Designing a nanobody against a Desulfococcus sulfur relay protein

The target is a sulfur relay protein of the TusE/DsrC/DsvC family, from Desulfococcus.

Target sequence: MATIEFKGKEFDVDEDGFITDYKQWNQEWVEYVKEQEGIDELTDEHHLVVKVLQEYYEKNGIAPMVRVLSKLTKMKLKHIYELFPSGPGKGACKMAGLPKPTGCV

Starting nanobody and first baseline, numbered sequentially: QVQLQESGGGLVQPGGSLRLSCAASGTNLSSWISGWYRQAPGKERELVASIYSSGRTEYAESVEGRFTISRDNVKNTLYLQMNSLKPEDTAMYYCRDFLSRSWGQGTQVTVSS

Predicted structure:
Amino acid sequence: MATIEFKGKEFDVDEDGFITDYKQWNQEWVEYVKEQEGIDELTDEHHLVVKVLQEYYEKNGIAPMVRVLSKLTKMKLKHIYELFPSGPGKGACKMAGLPKPTGCV
Amino acid sequence: QVQLQESGGGLVQPGGSLRLSCAASGTNLSSWISGWYRQAPGKERELVASIYSSGRTEYAESVEGRFTISRDNVKNTLYLQMNSLKPEDTAMYYCRDFLSRSWGQGTQVTVSS
Repeated sequence: MATIEFKGKEFDVDEDGFITDYKQWNQEWVEYVKEQEGIDELTDEHHLVVKVLQEYYEKNGIAPMVRVLSKLTKMKLKHIYELFPSGPGKGACKMAGLPKPTGCV
Repeated sequence: QVQLQESGGGLVQPGGSLRLSCAASGTNLSSWISGWYRQAPGKERELVASIYSSGRTEYAESVEGRFTISRDNVKNTLYLQMNSLKPEDTAMYYCRDFLSRSWGQGTQVTVSS
């Protein structure tokens, strides 16, 4: 159990830096992860990936498998790595405020 | 505190037009994605149209060519122009700000003769 503070906001994280309370997700969390990933600017494609992950998680209670994410966004896995250097799990799911994925890293 | 206030719904005849508005406060609609959803009786809420921070738009197949989403960044207001309305468009219409994950209270659109 750990806490990250970024720009005056607090986030409870697990040992791998994933947010443990989905309700804490906000713009500052997005900016925090953006900096960790080394992303200069978030584009419409970044926003779409995060939106798709959050909608899926809210409906199903788990993160989508990579193939499902790829289908829903209409993006190949390679392109998702171009957007999120740490990949769909450690990059995109983390930015979306999802817990550490167990099946899709 | 984020608030979204929809307006512009009403009763209209088939083939008619309506313009929905969603005034936002406590968030900036141009920062992320915003959009319009609708929910007809007995159906799940469905995405109707989205507008991205760049201004790029996407539409559900059922409304493409008839509906236009737009955003006024100065007024921080989202619009949905609905033309050629059909009885199947009857629903409660909601705006959503995806960054805050907020919904409005909804505005009813009824298309009936």

All structures and binding outcomes here are computed predictions, not laboratory measurements.

1. Do asparagine in place of Tyr52 and lysine in place of Arg56, both in the binder's CDR2, damage binding? Prediction: they do; binding suffers badly. In the baseline, Tyr52 rests against the target's Asp44 and Leu48, while Arg56 only grazes Asp44. The variant cannot be placed reliably on the target. Lysine keeps the positive charge, so losing the broad aromatic ring is the likelier cause, though the mutations are not tested separately.

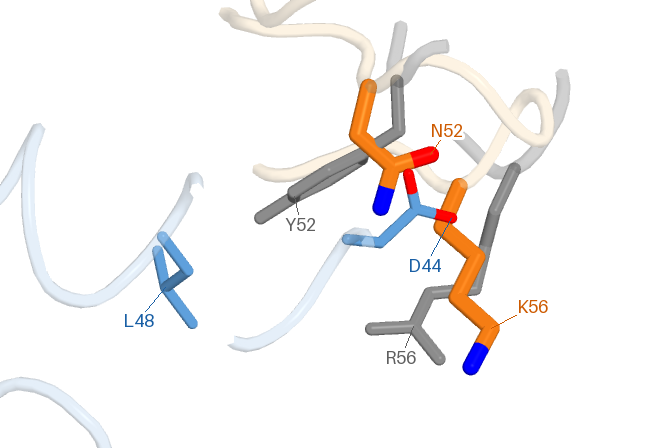
Asparagine replacing Tyr52 and lysine replacing Arg56 near Asp44 and Leu48, with old side chains gray, new ones orange and target residues blue. Only one of the repeated predictions is pictured each time, with dashes for its possible hydrogen bonds; a bond that most other predictions lack is treated as absent in the text.

2. Do methionine in place of Phe98 and leucine in place of Arg101, both in CDR3, make the binder less effective? Prediction: yes, less effective. Methionine keeps phenylalanine's contact with the target's Lys51. Leucine still touches the target's Tyr22 and Trp25, but cannot reproduce arginine's hydrogen bonds to the Tyr22 side chain and backbone, which may explain the decline. The binder's Ser54 also loses its backbone hydrogen bond with the target's Asp44.

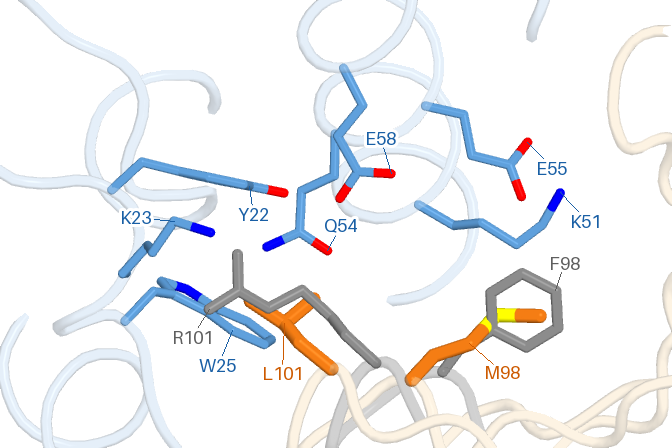
Methionine replacing Phe98 and leucine replacing Arg101, with target residues including Tyr22, Trp25 and Lys51.

3. Are histidine in place of Arg56 and lysine in place of Phe98 likely to harm binding? Prediction: yes, severely. No dependable complex emerges. Arg56 has little contact to lose, whereas position 98 lies against the target's Lys51. Putting a positive charge beside another plausibly causes repulsion.

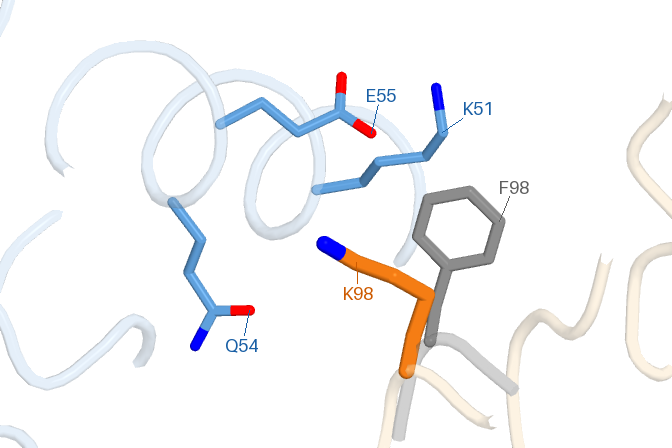
Lysine replacing Phe98, beside the target's Lys51, Gln54 and Glu55.

4. Does the variant with tyrosine in place of both Arg56 and Arg101 gain or lose affinity? Prediction: it loses a great deal. Its position on the target is uncertain. A rigid tyrosine may be unable to imitate Arg101, whose flexible chain and branched tip both contact Trp25 and hydrogen-bond to Tyr22 on the target. The pair also removes positive charge near acidic target residues.

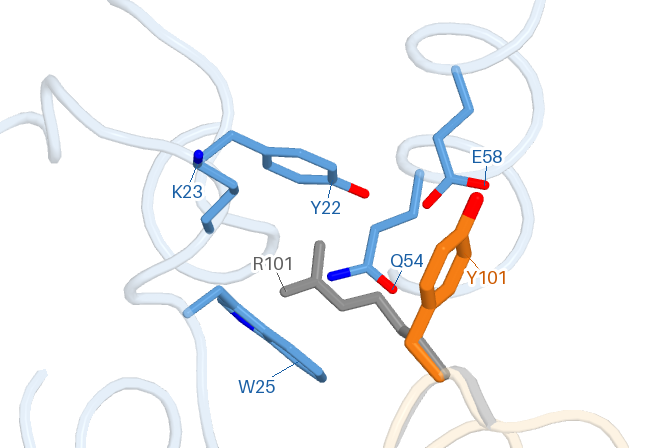
Tyrosine replacing Arg101, overlaid on the baseline pose near the target's Tyr22 and Trp25.

5. Do phenylalanine in place of Trp32, in CDR1, and tryptophan in place of Phe98 strengthen or weaken the complex? Prediction: they weaken it. Trp32 sits against the target's Val30, His47 and Val50; the smaller phenylalanine keeps His47 and Val50 but trades Val30 for Trp25. Trp98 retains the target's Lys51 and reaches Glu55. The contacts do not clearly explain the decline, although phenylalanine may fill its site less well.

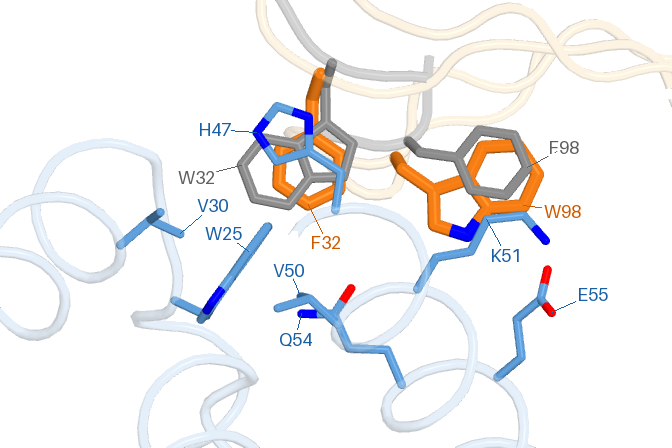
Phenylalanine replacing Trp32 and tryptophan replacing Phe98, with target residues including Val30, His47, Val50 and Lys51.

6. Should we expect glutamine in place of Ile33 and alanine in place of Ser54 to boost binding? Prediction: no, expect a steep decline. Ile33, in CDR1, lies against the target's His47 and Lys51, and Ser54, in CDR2, hydrogen-bonds to its Asp44. The variant has no trustworthy binding geometry. Glutamine makes a nonpolar contact polar, and alanine removes a hydroxyl; either could matter.

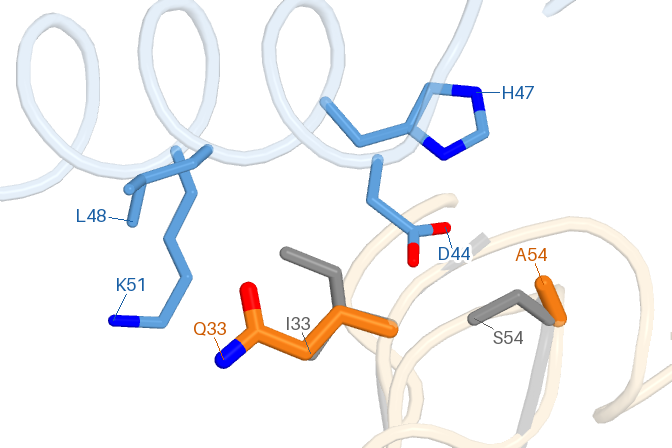
Glutamine replacing Ile33 and alanine replacing Ser54, overlaid on the baseline pose near the target's Asp44, His47 and Lys51.

7. Do leucine in place of Ser53 and histidine in place of Arg56 damage binding? Prediction: they do, and heavily. The modelled complex is unreliable. Ser53, in CDR2, hydrogen-bonds to the target's Asp44, and leucine would put a bulky, oily group beside that carboxylate. However, every variant replacing Arg56 has fared poorly, so that residue may matter more than its faint contact suggests.

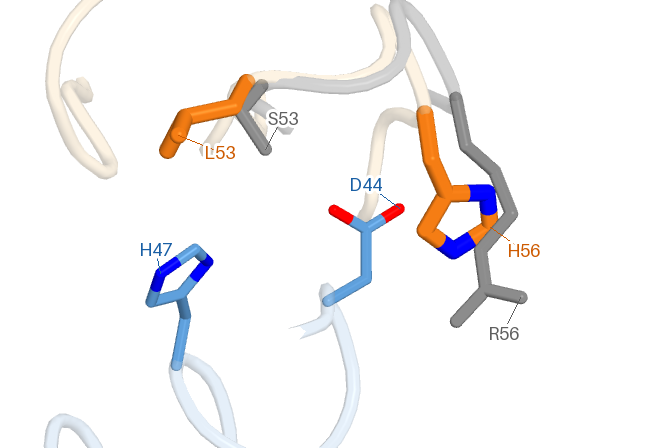
Leucine replacing Ser53 and histidine replacing Arg56, near the target's Asp44 and His47.

8. Do phenylalanine in place of Tyr52 and methionine in place of Phe98 make the binder less effective? Prediction: no, more effective. Phe52 keeps the ring against the target's Asp44 and Leu48, suggesting the hydroxyl is dispensable. Flexible, uncharged Met98 stays against the target's Lys51, and the binder's framework Tyr37 gains close contact with the target's Glu55. Neither mutation can be credited alone, but Met98's presence here points to Leu101 as the liability in variant 2. Both mutations enter the baseline.

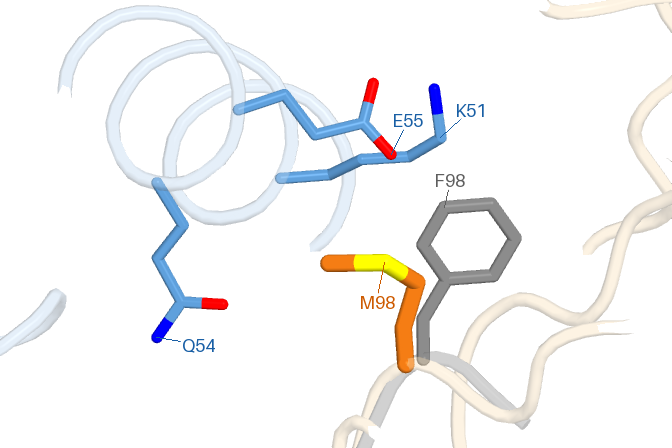
Methionine replacing Phe98, beside the target's Lys51, Gln54 and Glu55.

9. Are lysine in place of Ser54 and alanine in place of Leu99 likely to harm binding? Prediction: no, they are likely beneficial. In CDR3, Leu99 touches the target's Trp25 and Gln27; alanine instead forms a backbone hydrogen bond with Gln27, and the binder's Trp32 now reaches Gln27 too. A smaller side chain may let the loops settle closer. Lys54 only brushes the target's Asp44, and the side-chain hydrogen bonds from positions 53 and 54 to it disappear, though lysine's charge could suit this acidic area. Both mutations carry forward into the baseline.

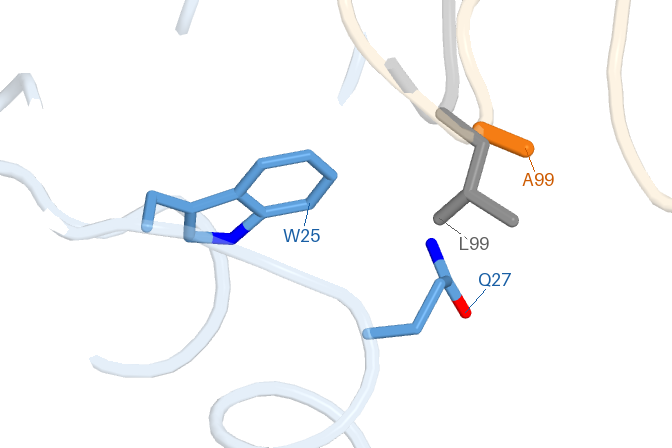
Alanine replacing Leu99, near the target's Trp25 and Gln27.

10. Does the variant with glutamine in place of Trp32 and asparagine in place of Ile33 gain or lose affinity? Prediction: it loses affinity sharply. In the current baseline, Trp32 touches the target's Trp25, Gln27, Val30, His47 and Val50 and hydrogen-bonds to His47, while Ile33 meets His47, Leu48 and Lys51. The variant finds no convincing placement, probably because these polar amides cannot replace the hydrophobic center of the interface.

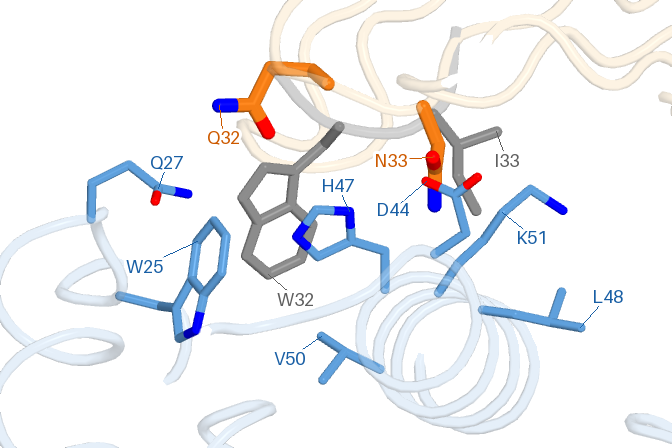
Glutamine replacing Trp32 and asparagine replacing Ile33, overlaid on the baseline pose near the target's Trp25, His47, Leu48 and Val50.

11. Do arginine in place of Ser31 and leucine in place of Ile33, both in CDR1, strengthen or weaken the complex? Prediction: they weaken it greatly. Ser31 barely reaches the target's His47, whereas arginine lies against its Gln27. Leucine keeps the target's His47 and Lys51 but loses Leu48. Isoleucine's branching may fit this helix better, or arginine may be too bulky; the modest contact changes do not account for so large a drop.

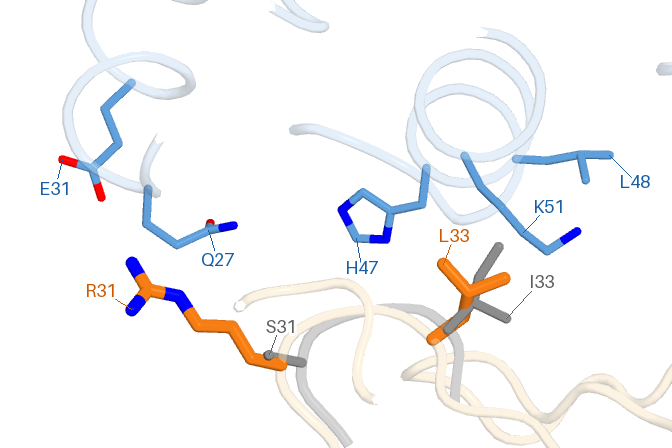
Arginine replacing Ser31 and leucine replacing Ile33, with target residues including Gln27, His47, Leu48 and Lys51.

12. Should we expect alanine in place of Ser31 and valine in place of Phe52 to boost binding? Prediction: no, expect a large decline. How this variant would dock is unclear. Ser31 makes little contact, so suspicion falls on valine, which is hydrophobic but probably too short to cover the target's Asp44 and Leu48 as the ring does.

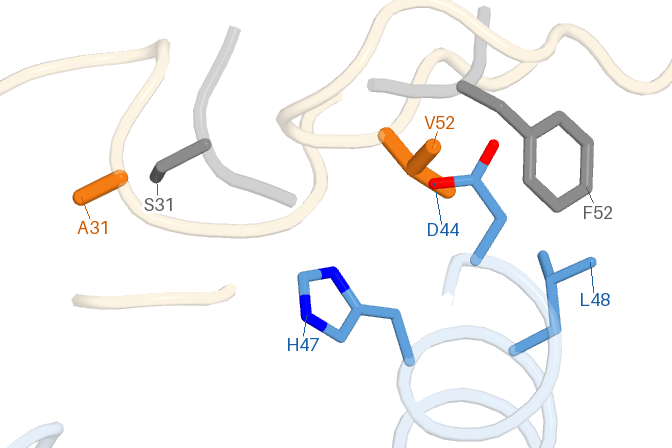
Alanine replacing Ser31 and valine replacing Phe52, near the target's Asp44, His47 and Leu48.

13. Do phenylalanine in place of Trp32 and tyrosine in place of Phe52 damage binding? Prediction: they do; binding suffers greatly. Phe32 loses the target's Val30 and, lacking tryptophan's ring NH, the hydrogen bond to His47. Tyr52 adds contact with His47, and the binder's Lys54 gains a salt bridge to the target's Glu41 and closer interactions with Asp44. Meanwhile, the binder's Ile33 leaves Leu48, Tyr37 loosens against Glu55, and Arg96 loses its salt bridge to Glu55. Gains at the edge apparently cannot offset these losses.

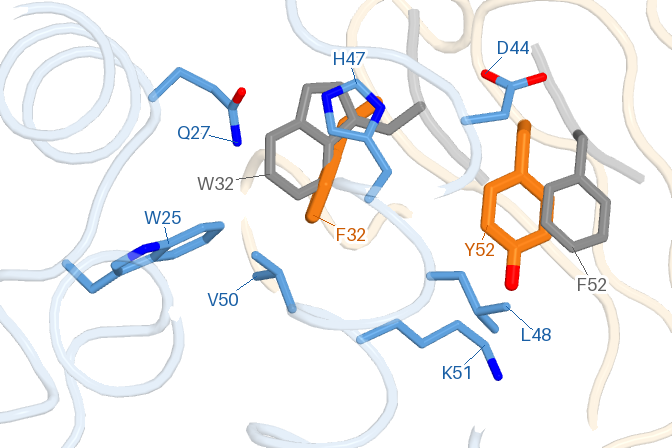
Phenylalanine replacing Trp32 and tyrosine replacing Phe52, with target residues including Trp25, Asp44, His47 and Leu48.

14. Do proline in place of Ile33 and asparagine in place of Lys54 make the binder less effective? Prediction: yes, far less effective. No credible arrangement of the complex is found. Proline removes isoleucine's reach toward the target's His47, Leu48 and Lys51 and may distort the backbone beside Trp32. Asparagine also removes a positive charge near the target's Asp44.

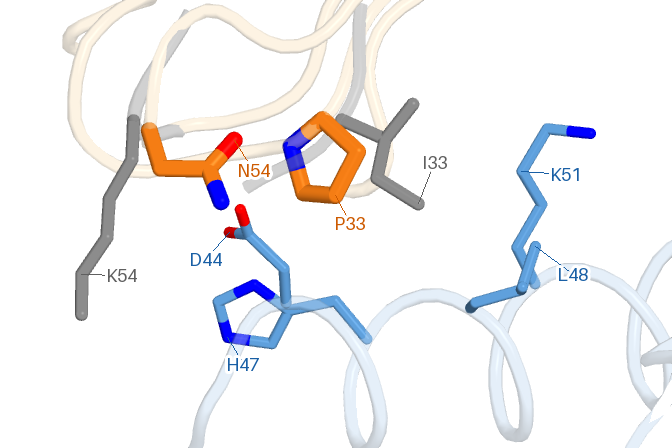
Proline replacing Ile33 and asparagine replacing Lys54, overlaid on the baseline pose near the target's Asp44, His47, Leu48 and Lys51.

15. Are aspartate in place of Ser31 and isoleucine in place of Phe52 likely to harm binding? Prediction: yes, very much so. The binder's placement is again uncertain. Like asparagine and valine before it, isoleucine lacks the flat ring that meets the target's Asp44 and Leu48. Aspartate may also be unwelcome, adding negative charge where serine just skims the target's His47.

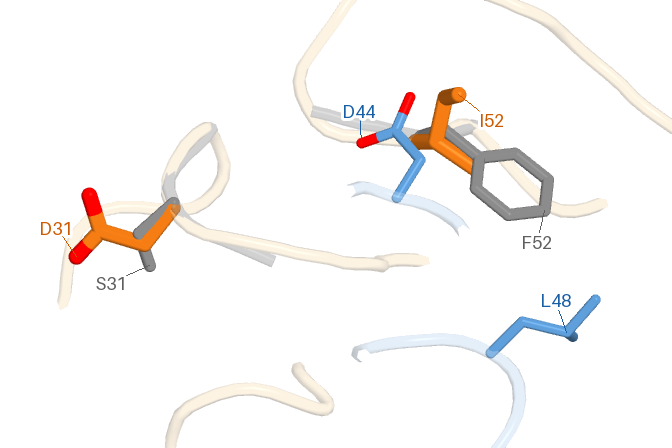
Aspartate replacing Ser31 and isoleucine replacing Phe52, overlaid on the baseline pose near the target's Asp44 and Leu48.

16. Does the variant with asparagine in place of both Ser53 and Ser100 gain or lose affinity? Prediction: it loses much of its affinity. The modelled pose is too doubtful to read contacts from. In the baseline, Ser53 has a backbone hydrogen bond with the target's Asp44, and Ser100, in CDR3, only grazes its Trp25. Both oily leucine and polar asparagine at 53 accompany large losses, hinting that space there is limited.

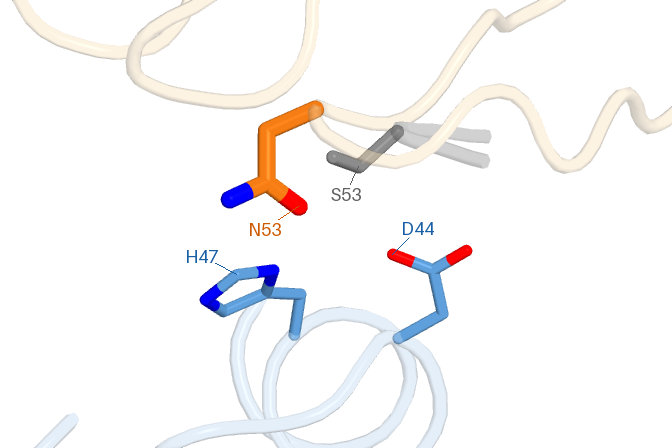
Asparagine replacing Ser53, near the target's Asp44 and His47.

17. Do leucine in place of Ala99 and leucine in place of Arg101 strengthen or weaken the complex? Prediction: they weaken it substantially. Leu99 touches the target's Trp25 and Gln27 but gives up the backbone hydrogen bond, and Leu101 loses the hydrogen bonds to Tyr22 and the contact with Gln54. The binder's Trp32 gains the target's Leu42, and Phe52 gains His47, but Trp32 loses Gln27 and its hydrogen bond to His47, while Ile33 loses Leu48. Nonpolar contact seems a poor substitute for these polar links.

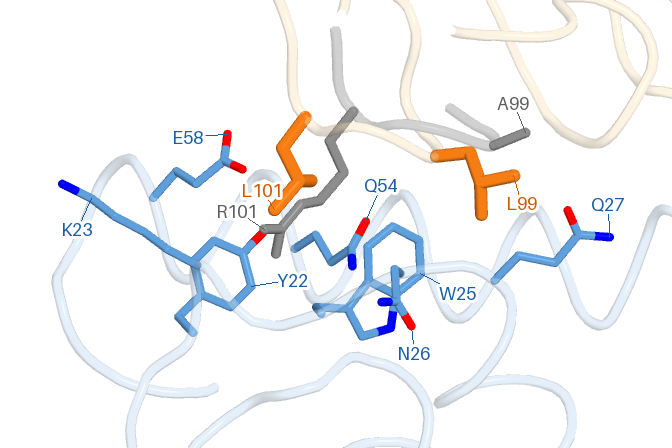
Leucine replacing both Ala99 and Arg101, with target residues including Tyr22, Trp25, Gln27 and Gln54.

The best design overall is variant 9, carrying Phe52, Lys54, Met98 and Ala99. It is predicted to bind far better than the starting nanobody, with a confidently modelled interface.

Final sequence: QVQLQESGGGLVQPGGSLRLSCAASGTNLSSWISGWYRQAPGKERELVASIFSKGRTEYAESVEGRFTISRDNVKNTLYLQMNSLKPEDTAMYYCRDMASRSWGQGTQVTVSS

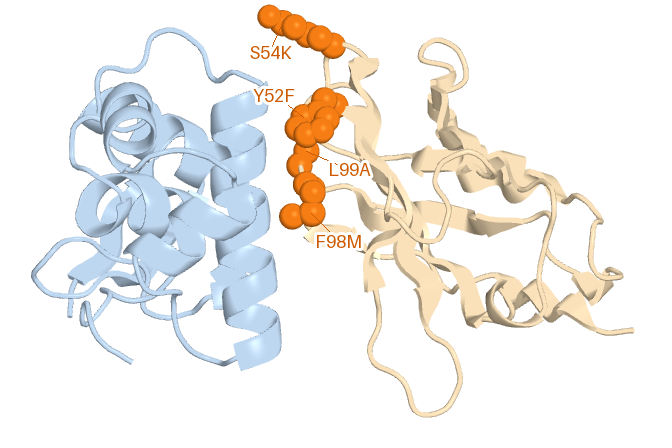
The final complex, with the target pale blue, the binder pale orange and side chains that differ from the start as orange spheres.

Although mutations were only tested in pairs, the predictions favor a hydrophobic center on the binder: tryptophan at 32, against the target's Trp25, Val30, His47 and Val50, and isoleucine at 33, against His47, Leu48 and Lys51. They favor an aromatic ring at 52, preferably phenylalanine, over the target's Asp44 and Leu48, and uncharged methionine at 98 beside its Lys51.

Around that center, they favor small residues at 53 and 99, whose backbones hydrogen-bond with the target's Asp44 and Gln27, and arginine at 101 to engage its Tyr22. Lysine suits 54, and Ser31 and Arg56 are safest retained. Further support, never tested by mutation, comes from the binder's Tyr37 hydrogen-bonding to the target's Glu55, its Arg96 pairing with Glu55 and Glu58, and its framework Glu44 pairing with Lys59.

The predictions argue against shrinking Trp32, putting polar residues or proline at 33, removing the ring at 52, enlarging 53 or 99, placing a positive charge at 98, or giving up the hydrogen bonds of Arg101.